A nanobody against a Cutibacterium granulosum methyltransferase

The surface this nanobody covers combines an exposed loop near the start of the target chain with parts of two helices, offering a mix of hydrophobic, polar and charged side chains. The target is methylated-DNA--[protein]-cysteine S-methyltransferase from Cutibacterium granulosum, and the sequence used may be one domain of it. All structures and binding outcomes here are computed, not measured.

Target sequence: MRLSRAVSSPVGLLTLIVSGRGLARVCFAGELVDHDAGSGRKNPGLSGPGGEERMDPAATAVLDDTERQLKEYFAQQRRSFDIPLDWSADTGSALTCPRSAQQRNGHTPNDFTMQVLHGLLQIGYGQRWSYGKLATELGHPGAARAVGSACGRNPIPIIVPCHRVVHADGSMGGYRGGGTVKRFLLELEAVQEQANGRR

Starting nanobody: QVKLQESGGGLVQPGESLTLSCAVSVRDFIIEADGWYRQAPGKQREMVASILRRGLTAYLDSVKGRFTVSRDNTKNTVKLQMNSLKPEDTAIYYCNAYTRNRSEVGDYWGQGTQVTVSS

The predicted pose of the binder on its target:
């Protein structure tokens, strides 16, 4: 069973989607799609607010822990996340936030996309890699464009740090949450690194 | 102890300006980020503007260029200058602060101030 929660942040409202196995999605403000919104039909036996969190303690624990870690990150008290991730796209939920139809249909990312997403976790807080550097580190030199496409399919931004991948000339490139969010996250991490260097 | 108090809301005509102010009372904490959120009736609360301790800002796209967030660290106040107000800006505006000390991280909210732009 999947639970969701909206969490405030300096980059806007973030919607977390979790399961008993881990964090499955992070959605930026304006990304949510409710496929049942126009029908007027109520689905009997589907979840109501509040009660489902009490009935799924494993998913609730992941949700609470993810929220806590995000608050710590934006307060610059956390530089890395320790959150179990659920890469499964299988869900019965009408509520989605990926912009790709493949994620809406529950498809698991392919092997290359999974390599890229795991490779993103190697990019440390305050670091910036080029798309080409990440491609080379994954054993796919010359695959920078394919790496960029895989970054765009990241279902768990911020925690899986696709914002840390930029063009070789330092320009930002695209980002699922928009350029303003990407710049904010990069500069949030850069300010911490500069302060440490002076003290 | 972190307390936030908003002020400066009111009723205005389209095209007019308002300045919201948030007094932040803090002891033994560092404020890492401040923000302004708003909530219109029947809508989800949304971030309007945020400012990091060191000055980086972010804005909701629909207010960018019209609203300016600023922070006076001497007075521990956060301001939102709202220019060229539109009826769509009508909402309760909330001040928010992300704080830390050595042992705690906090996320604190004010009680809100109403802004009404007549149609």
């Amino acid at each position: 069973m999947r639970l969701s929660r909206a969490v405030s942040s300096p980059v806007g409202l973030l919607t977390l989607i979790v399961s008993g196995r881990g964090l499955a999605r992070v959605c930026f403000a304006g990304e949510l799609v409710d496929h049942d919104a126009g029908s007027g039909r109520k689905n009997p036996g589907l979840s109501g607010p509040g009660g489902e969190e009490r009935m799924d303690p494993a998913a609730t624990a992941v949700l609470d822990d993810t929220e806590r870690q995000l608050k710590e990150y934006f307060a610059q008290q956390r530089r890395s996340f320790d959150i179990p991730l659920d890469w499964s796209a299988d869900t019965g939920s009408a509520l989605t936030c990926p912009r790709s139809a493949q994620q809406r249909n529950g498809h698991t990312p392919n092997d290359f996309t999974m390599q890229v997403l795991h490779g993103l976790l190697q990019i440390g807080y305050g670091q910036r890699w080029s798309y080409g550097k990440l491609a080379t580190e994954l054993g796919h030199p010359g695959a920078a464009r394919a790496v960029g496409s895989a970054c765009g399919r990241n279902p768990i931004p911020i925690i899986v740090p696709c914002h840390r991948v930029v063009h070789a000339d330092g320009s930002m490139g695209g980002y699922r949450g928009g350029g303003t969010v990407k710049r904010f996250l990069l500069e949030l991490e850069a300010v911490q690194e500069q302060a440490n260097g002076r003290r | 102890q972190v307390k936030l108090q908003e002020s400066g809301g009111g009723l205005v005509q389209p095209g007019e300006s308002l300045t919201l102010s948030c007094a932040v009372s803090v002891r033994d904490f560092i404020i890492e980020a401040d923000g302004w959120y708003r909530q219109a009736p029947g809508k989800q609360r949304e971030m309007v503007a945020s400012i990091l301790r060191r000055g980086l800002t972010a804005y909701l796209d629909s207010v960018k260029g019209r609203f300016t967030v600023s922070r006076d660290n001497t007075k521990n106040t956060v301001k939102l200058q709202m220019n060229s107000l539109k009826p769509e800006d009508t909402a309760i505006y909330y001040c928010n602060a992300y704080t830390r000390n050595r042992s705690e991280v906090g996320d604190y909210w004010g009680q809100g101030t109403q802004v009404t732009v007549s149609s």

Numbering runs sequentially along each chain and follows no antibody scheme. The target's loop spans S8 to L13. One helix presents K71, E72, F74 and A75, followed by the loop residues Q76 and Q77, and the other runs through T180, F184 and V191. Each candidate makes one substitution in the binder and is compared with the parent sequence, the best design up to that point.

Q: Good or bad for binding: S to I at position 50?

A: Bad, by a large predicted margin. The binder's S50, in CDR2, rests against target P10 and hydrogen bonds to its backbone. With I50, the complex cannot be modelled reliably. Isoleucine lacks the hydroxyl and adds branched bulk, so it probably both loses the bond and crowds the loop. The parent sequence stays.

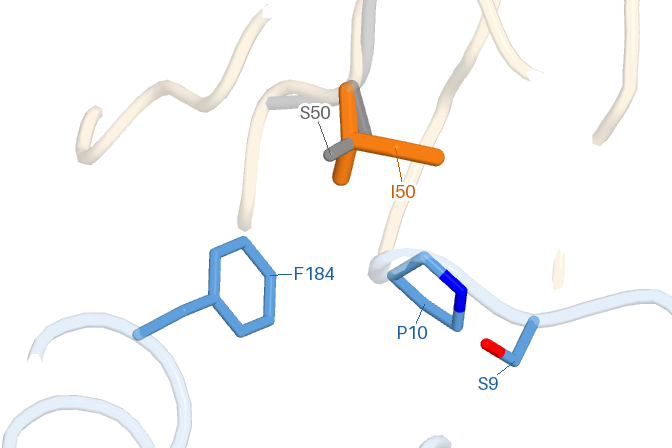
S to I at position 50, laid onto the parent's pose near target S9, P10 and F184, with the old side chain gray, the new one orange and target residues blue. Throughout, dashed lines are the polar contacts of just the one model drawn; a bond that most other predictions lack is treated as absent in the text.

Q: Is the variant with A to G at position 58 worth synthesizing if my goal is tighter binding?

A: No, it is predicted to bind worse. The methyl group of A58, in CDR2, sits against target F184, while the G58 candidate has no dependable binding pose. Glycine removes that small hydrophobic contact and may also make the backbone more flexible. A58 stays for the next candidate.

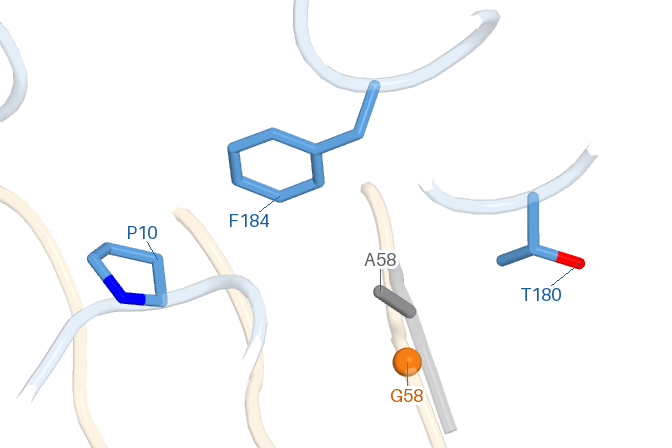
A to G at position 58, with target P10, T180 and F184.

Q: Would you keep or drop Y to W at position 98?

A: Keep it; predicted binding improves. Y98, in CDR3, hydrogen bonds to the backbone of target S8 and lies against S9, P10, K71 and F74. W98 retains that packing, still hydrogen bonds to S8 and now presses against it too. The broader ring plausibly fills the space between loop and helix better.

Other contacts shift as well. Binder Y37 gains target L13, binder L52 trades L188 for P10, and binder V105 trades E72 and Q77 for K71. W98 enters the parent sequence.

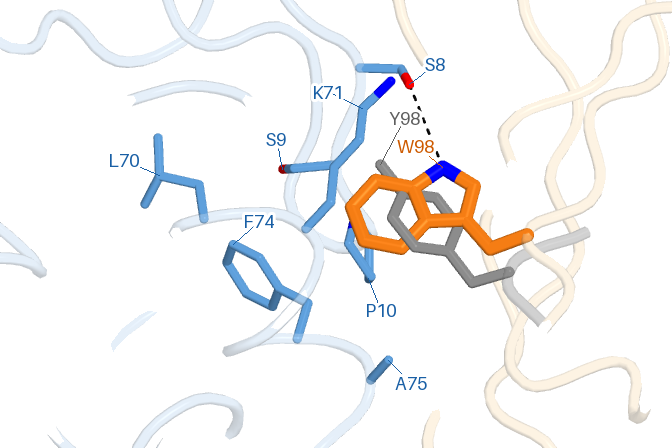
Y to W at position 98, with target S8, S9, P10, L70, K71, F74 and A75.

Q: With S to E at position 50, is binding tightened or loosened?

A: Greatly loosened, by the look of the prediction. The serine's hydrogen bond and packing at target P10 give way to a complex with no clear arrangement. Glutamate is longer, and its charged carboxylate cannot donate a hydrogen bond to a backbone carbonyl. As with isoleucine, the likely trouble is too much bulk and no donor. S50 remains.

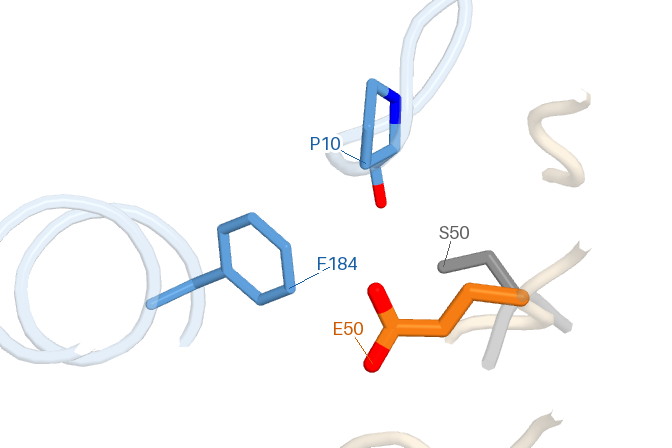
S to E at position 50, with target P10 and F184.

Q: Should I expect L to F at position 52 to leave binding intact, or change it?

A: Expect a change, much for the worse. L52, in CDR2, nestles against target P10 and F184, but the F52 candidate finds no convincing fit. Both side chains are hydrophobic, which suggests that shape matters here: a rigid, flat ring may not fit where leucine does. The parent sequence keeps L52.

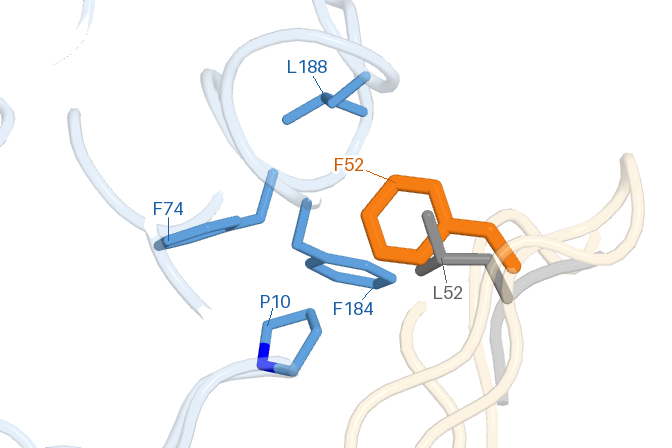
L to F at position 52, with target P10, F74, F184 and L188.

Q: Up, down or flat: how does S to R at position 50 affect binding?

A: Sharply down, as predicted. Serine sits close against target P10, and with arginine the binder's placement again becomes uncertain. Arginine can donate hydrogen bonds, so having a donor is evidently not enough. Hydrophobic, acidic and basic replacements all fare badly and all are larger than serine, which points to a lack of room. S50 is retained.

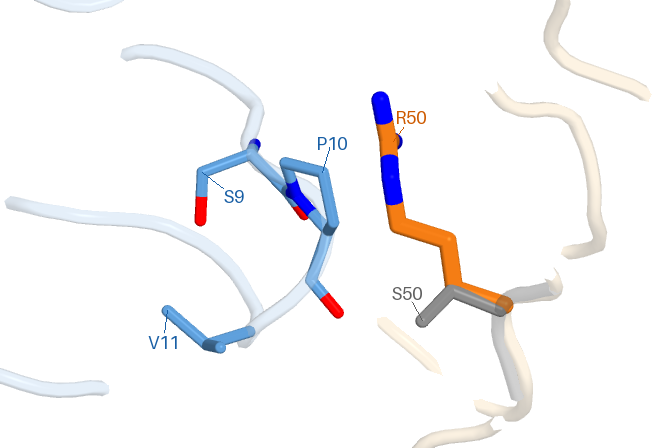
S to R at position 50, laid onto the parent's pose near target S9, P10 and V11.

Q: Good or bad for binding: L to R at position 56?

A: Very bad, in the prediction. L56, in CDR2, lies against target F184 and E187. Arginine could in principle pair with E187, but no trustworthy pose emerges to support that. Covering the F184 ring with a compact hydrophobic group seems to matter more than offering a charge to its neighbor. L56 stays.

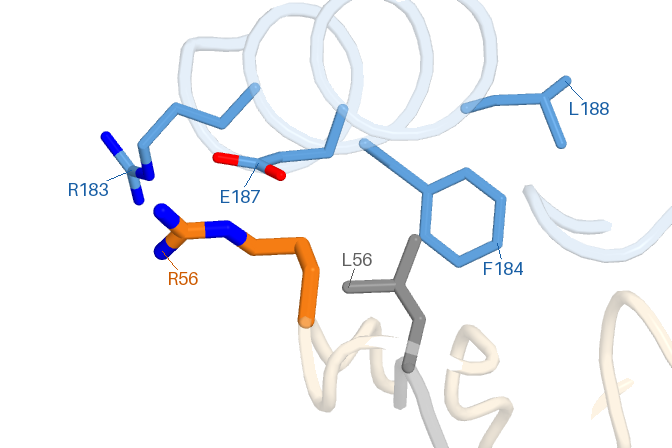
L to R at position 56, with target R183, F184, E187 and L188.

Q: If I want tighter binding, is A to H at position 58 worth synthesizing?

A: Yes, likely worth it, as the predicted gain is large. In the current parent sequence, A58 only grazes target P10. H58 reaches target V11, T180, V181 and F184, and the binder's framework residue M47 also gains contact with P10. The ring appears to fill a space between loop and helix that alanine leaves open, consistent with the poorer result for glycine. H58 is carried forward alongside W98.

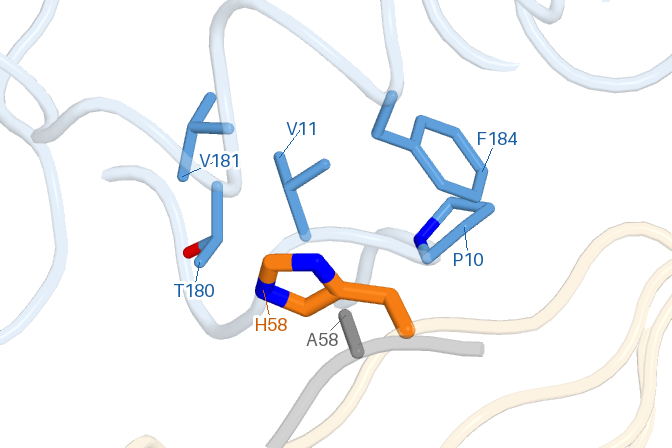
A to H at position 58, with target P10, V11, T180, V181 and F184.

Q: Would you keep or drop H to F at position 58?

A: Either way; predicted binding hardly shifts. F58 touches target V11, T180, V181 and F184 just as histidine does, and adds P10, while binder M47 loses its contact with P10. Since a ring without nitrogens does about as well, the benefit here probably comes from filling space more than from polar chemistry. The parent sequence keeps H58.

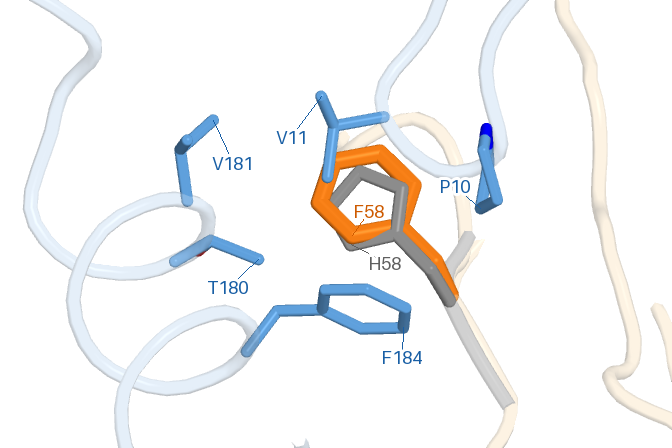
H to F at position 58, with target P10, V11, T180, V181 and F184.

Q: Does R to N at position 54 tighten or loosen binding?

A: Seemingly neither, in the model. R54, in CDR2, only brushes target Q76, V191, Q192 and A195. N54 forms a hydrogen bond to Q76, but a bond at an exposed edge competes with water and may add little. The positive charge appears dispensable, though with no gain from replacing it, R54 remains.

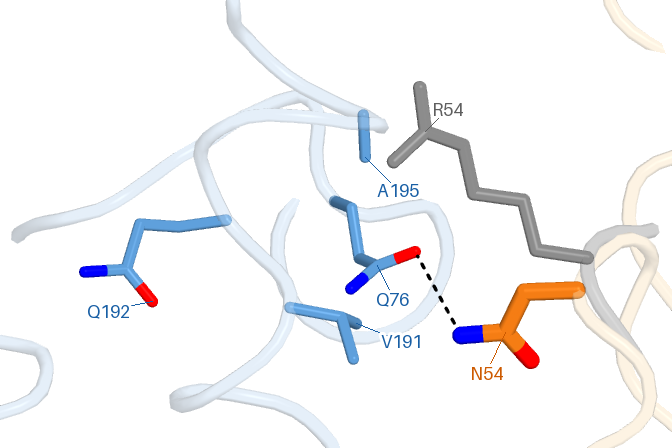
R to N at position 54, with target Q76, V191, Q192 and A195.

Q: Should I expect S to T at position 103 to preserve binding, or change it?

A: Expect it to change greatly, for the worse. S103, in CDR3, makes only glancing contact with target E72, and T103 has no consistent contact with the target. So small a difference does not explain the result. The branched side chain might alter the shape of CDR3, but that is conjecture. S103 stays.

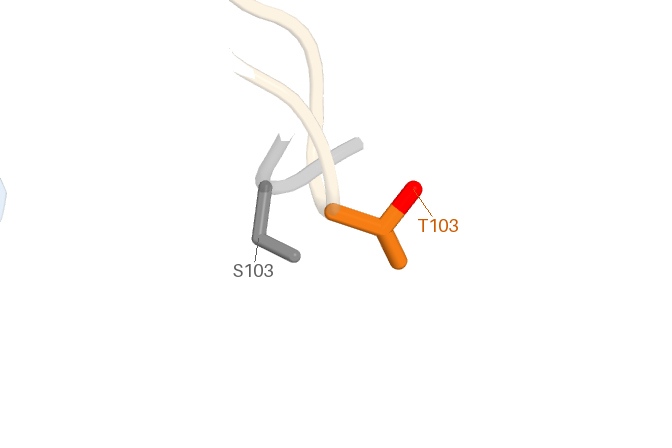
S to T at position 103, with no target residue close enough to be drawn.

Q: Up, down or flat: what does I to V at position 31 do to binding?

A: Down, and the predicted drop is large. Neither side chain at this CDR1 position holds a contact with the target, and the only new contact is between binder V105 and target E72. The interface offers no explanation, although I31 may help support the binder's own loops. The parent sequence is unchanged.

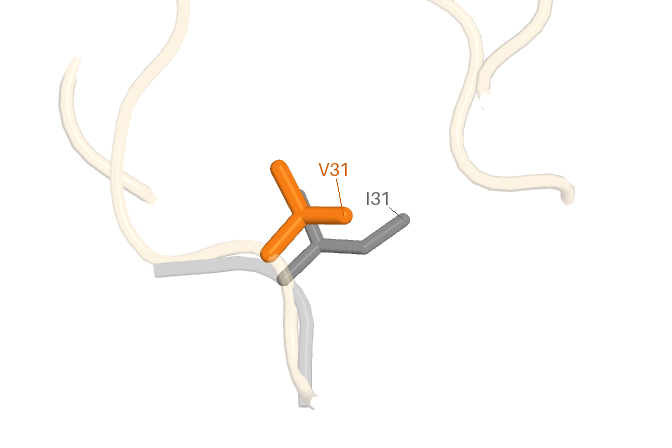
I to V at position 31, with no target residue near enough to appear.

Q: Good or bad for binding: R to Y at position 54?

A: Bad, with a steep predicted loss. In place of arginine's light contacts, Y54 settles against target Q76. Elsewhere, binder D107 stops packing on target K71 and also moves away from the like-charged E67. Because asparagine is tolerated, losing the charge is an unlikely cause; the stiff ring may instead nudge the binder out of position. R54 stays.

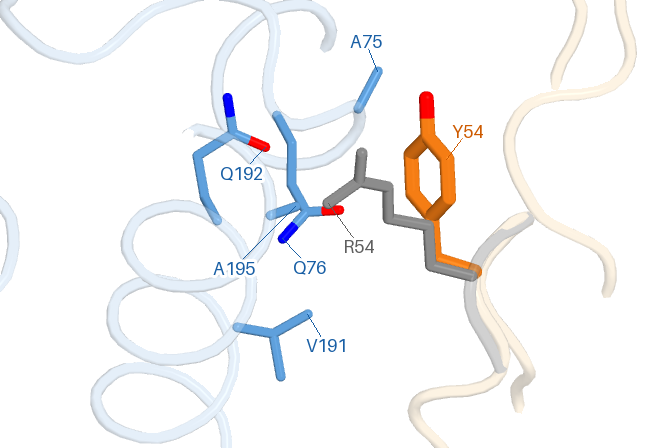
R to Y at position 54, with target A75, Q76, V191, Q192 and A195.

Q: Is W to E at position 98 worth synthesizing for tighter binding?

A: No, it is expected to bind far worse. W98 hydrogen bonds to target S8 and spans S8, S9, P10, K71 and F74, whereas the E98 candidate has no well-defined pose. Even with K71 nearby as a possible partner, glutamate probably cannot replace the broad aromatic surface that tyrosine and tryptophan supply. W98 is retained.

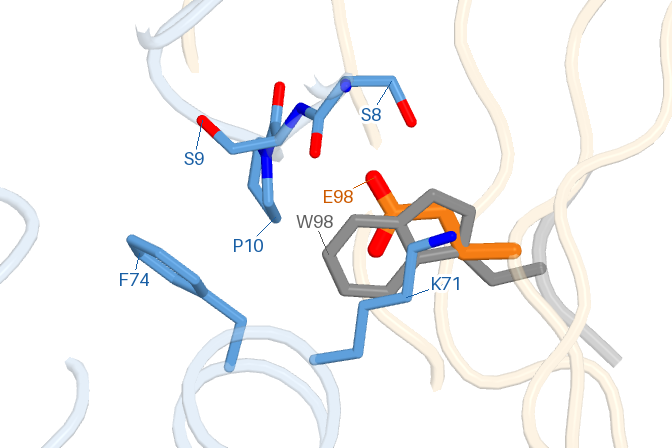
W to E at position 98, laid onto the parent's pose near target S8, S9, P10, K71 and F74.

Q: Would you keep or drop E to Y at position 32?

A: Drop it; predicted binding suffers. E32, in CDR1, rests on target A75. Y32 keeps that contact, adds F74 and hydrogen bonds to the backbone of K71. In CDR3, binder R100 gains target A75, N101 gains a backbone hydrogen bond to Q77, V105 gains E72, and D107 moves away from E67.

However, binder W98 loses both K71 and F74. The tyrosine seems to compete with it for the same helix surface, and the new contacts apparently do not compensate. E32 remains.

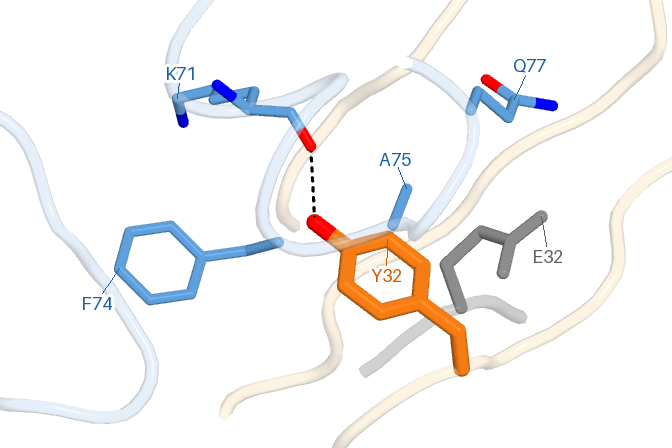
E to Y at position 32, with target K71, F74, A75 and Q77.

Q: With V to I at position 105, is binding tightened or loosened?

A: Tightened, according to the prediction. V105, in CDR3, leans on target K71, and I105 reaches both K71 and E72. Its extra carbon plausibly fits more snugly against the nonpolar stems of these charged residues. Touching E72 cannot be the whole reason, since V105 does so in some poorer candidates. I105 joins the parent sequence.

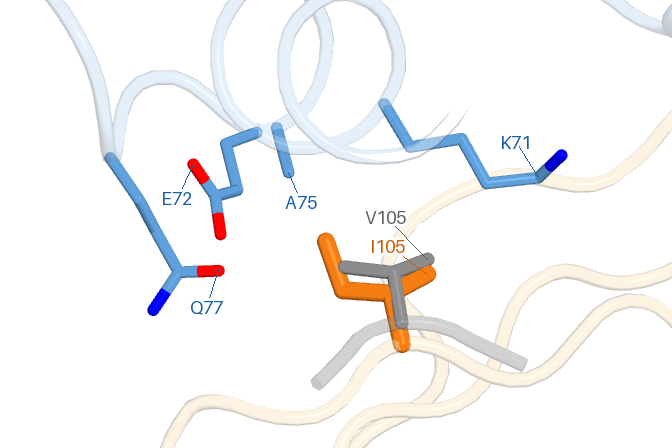
V to I at position 105, with target K71, E72, A75 and Q77.

The best design overall carries Y to W at position 98, A to H at position 58 and V to I at position 105. It is predicted to bind far better than the starting nanobody, and its interface is modelled with confidence.

Final nanobody: QVKLQESGGGLVQPGESLTLSCAVSVRDFIIEADGWYRQAPGKQREMVASILRRGLTHYLDSVKGRFTVSRDNTKNTVKLQMNSLKPEDTAIYYCNAWTRNRSEIGDYWGQGTQVTVSS

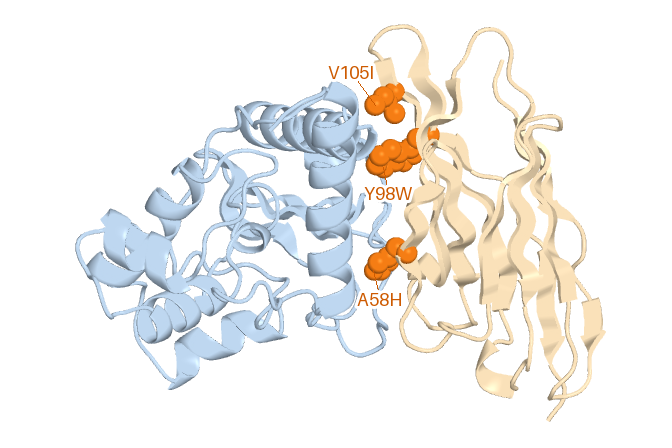
The whole final complex, with the target pale blue, the binder pale orange and the side chains that differ from the start as orange spheres.

The predictions favor a binder that surrounds the target's loop from S8 to G12 and fills the spaces between it and the two helices. That means a large aromatic at position 98, with tryptophan the best tried, reaching from the loop to target K71 and F74. Position 58 suits a ring, histidine or phenylalanine, against target V11 and F184. Position 50 favors a small serine bonded to the backbone of target P10, positions 52 and 56 favor leucine against target F184, and position 105 prefers isoleucine along target K71 and E72. Binder Y37, M47 and W109 also line the loop, and D107 forms a salt bridge with target K71, though none of these is varied.

The same predictions argue against larger side chains at position 50, glycine at 58, arginine at 56, glutamate at 98, phenylalanine at 52 and tyrosine at 32 or 54. They also favor leaving the binder's I31 and S103 alone, since even conservative substitutions there are costly despite little or no contact with the target.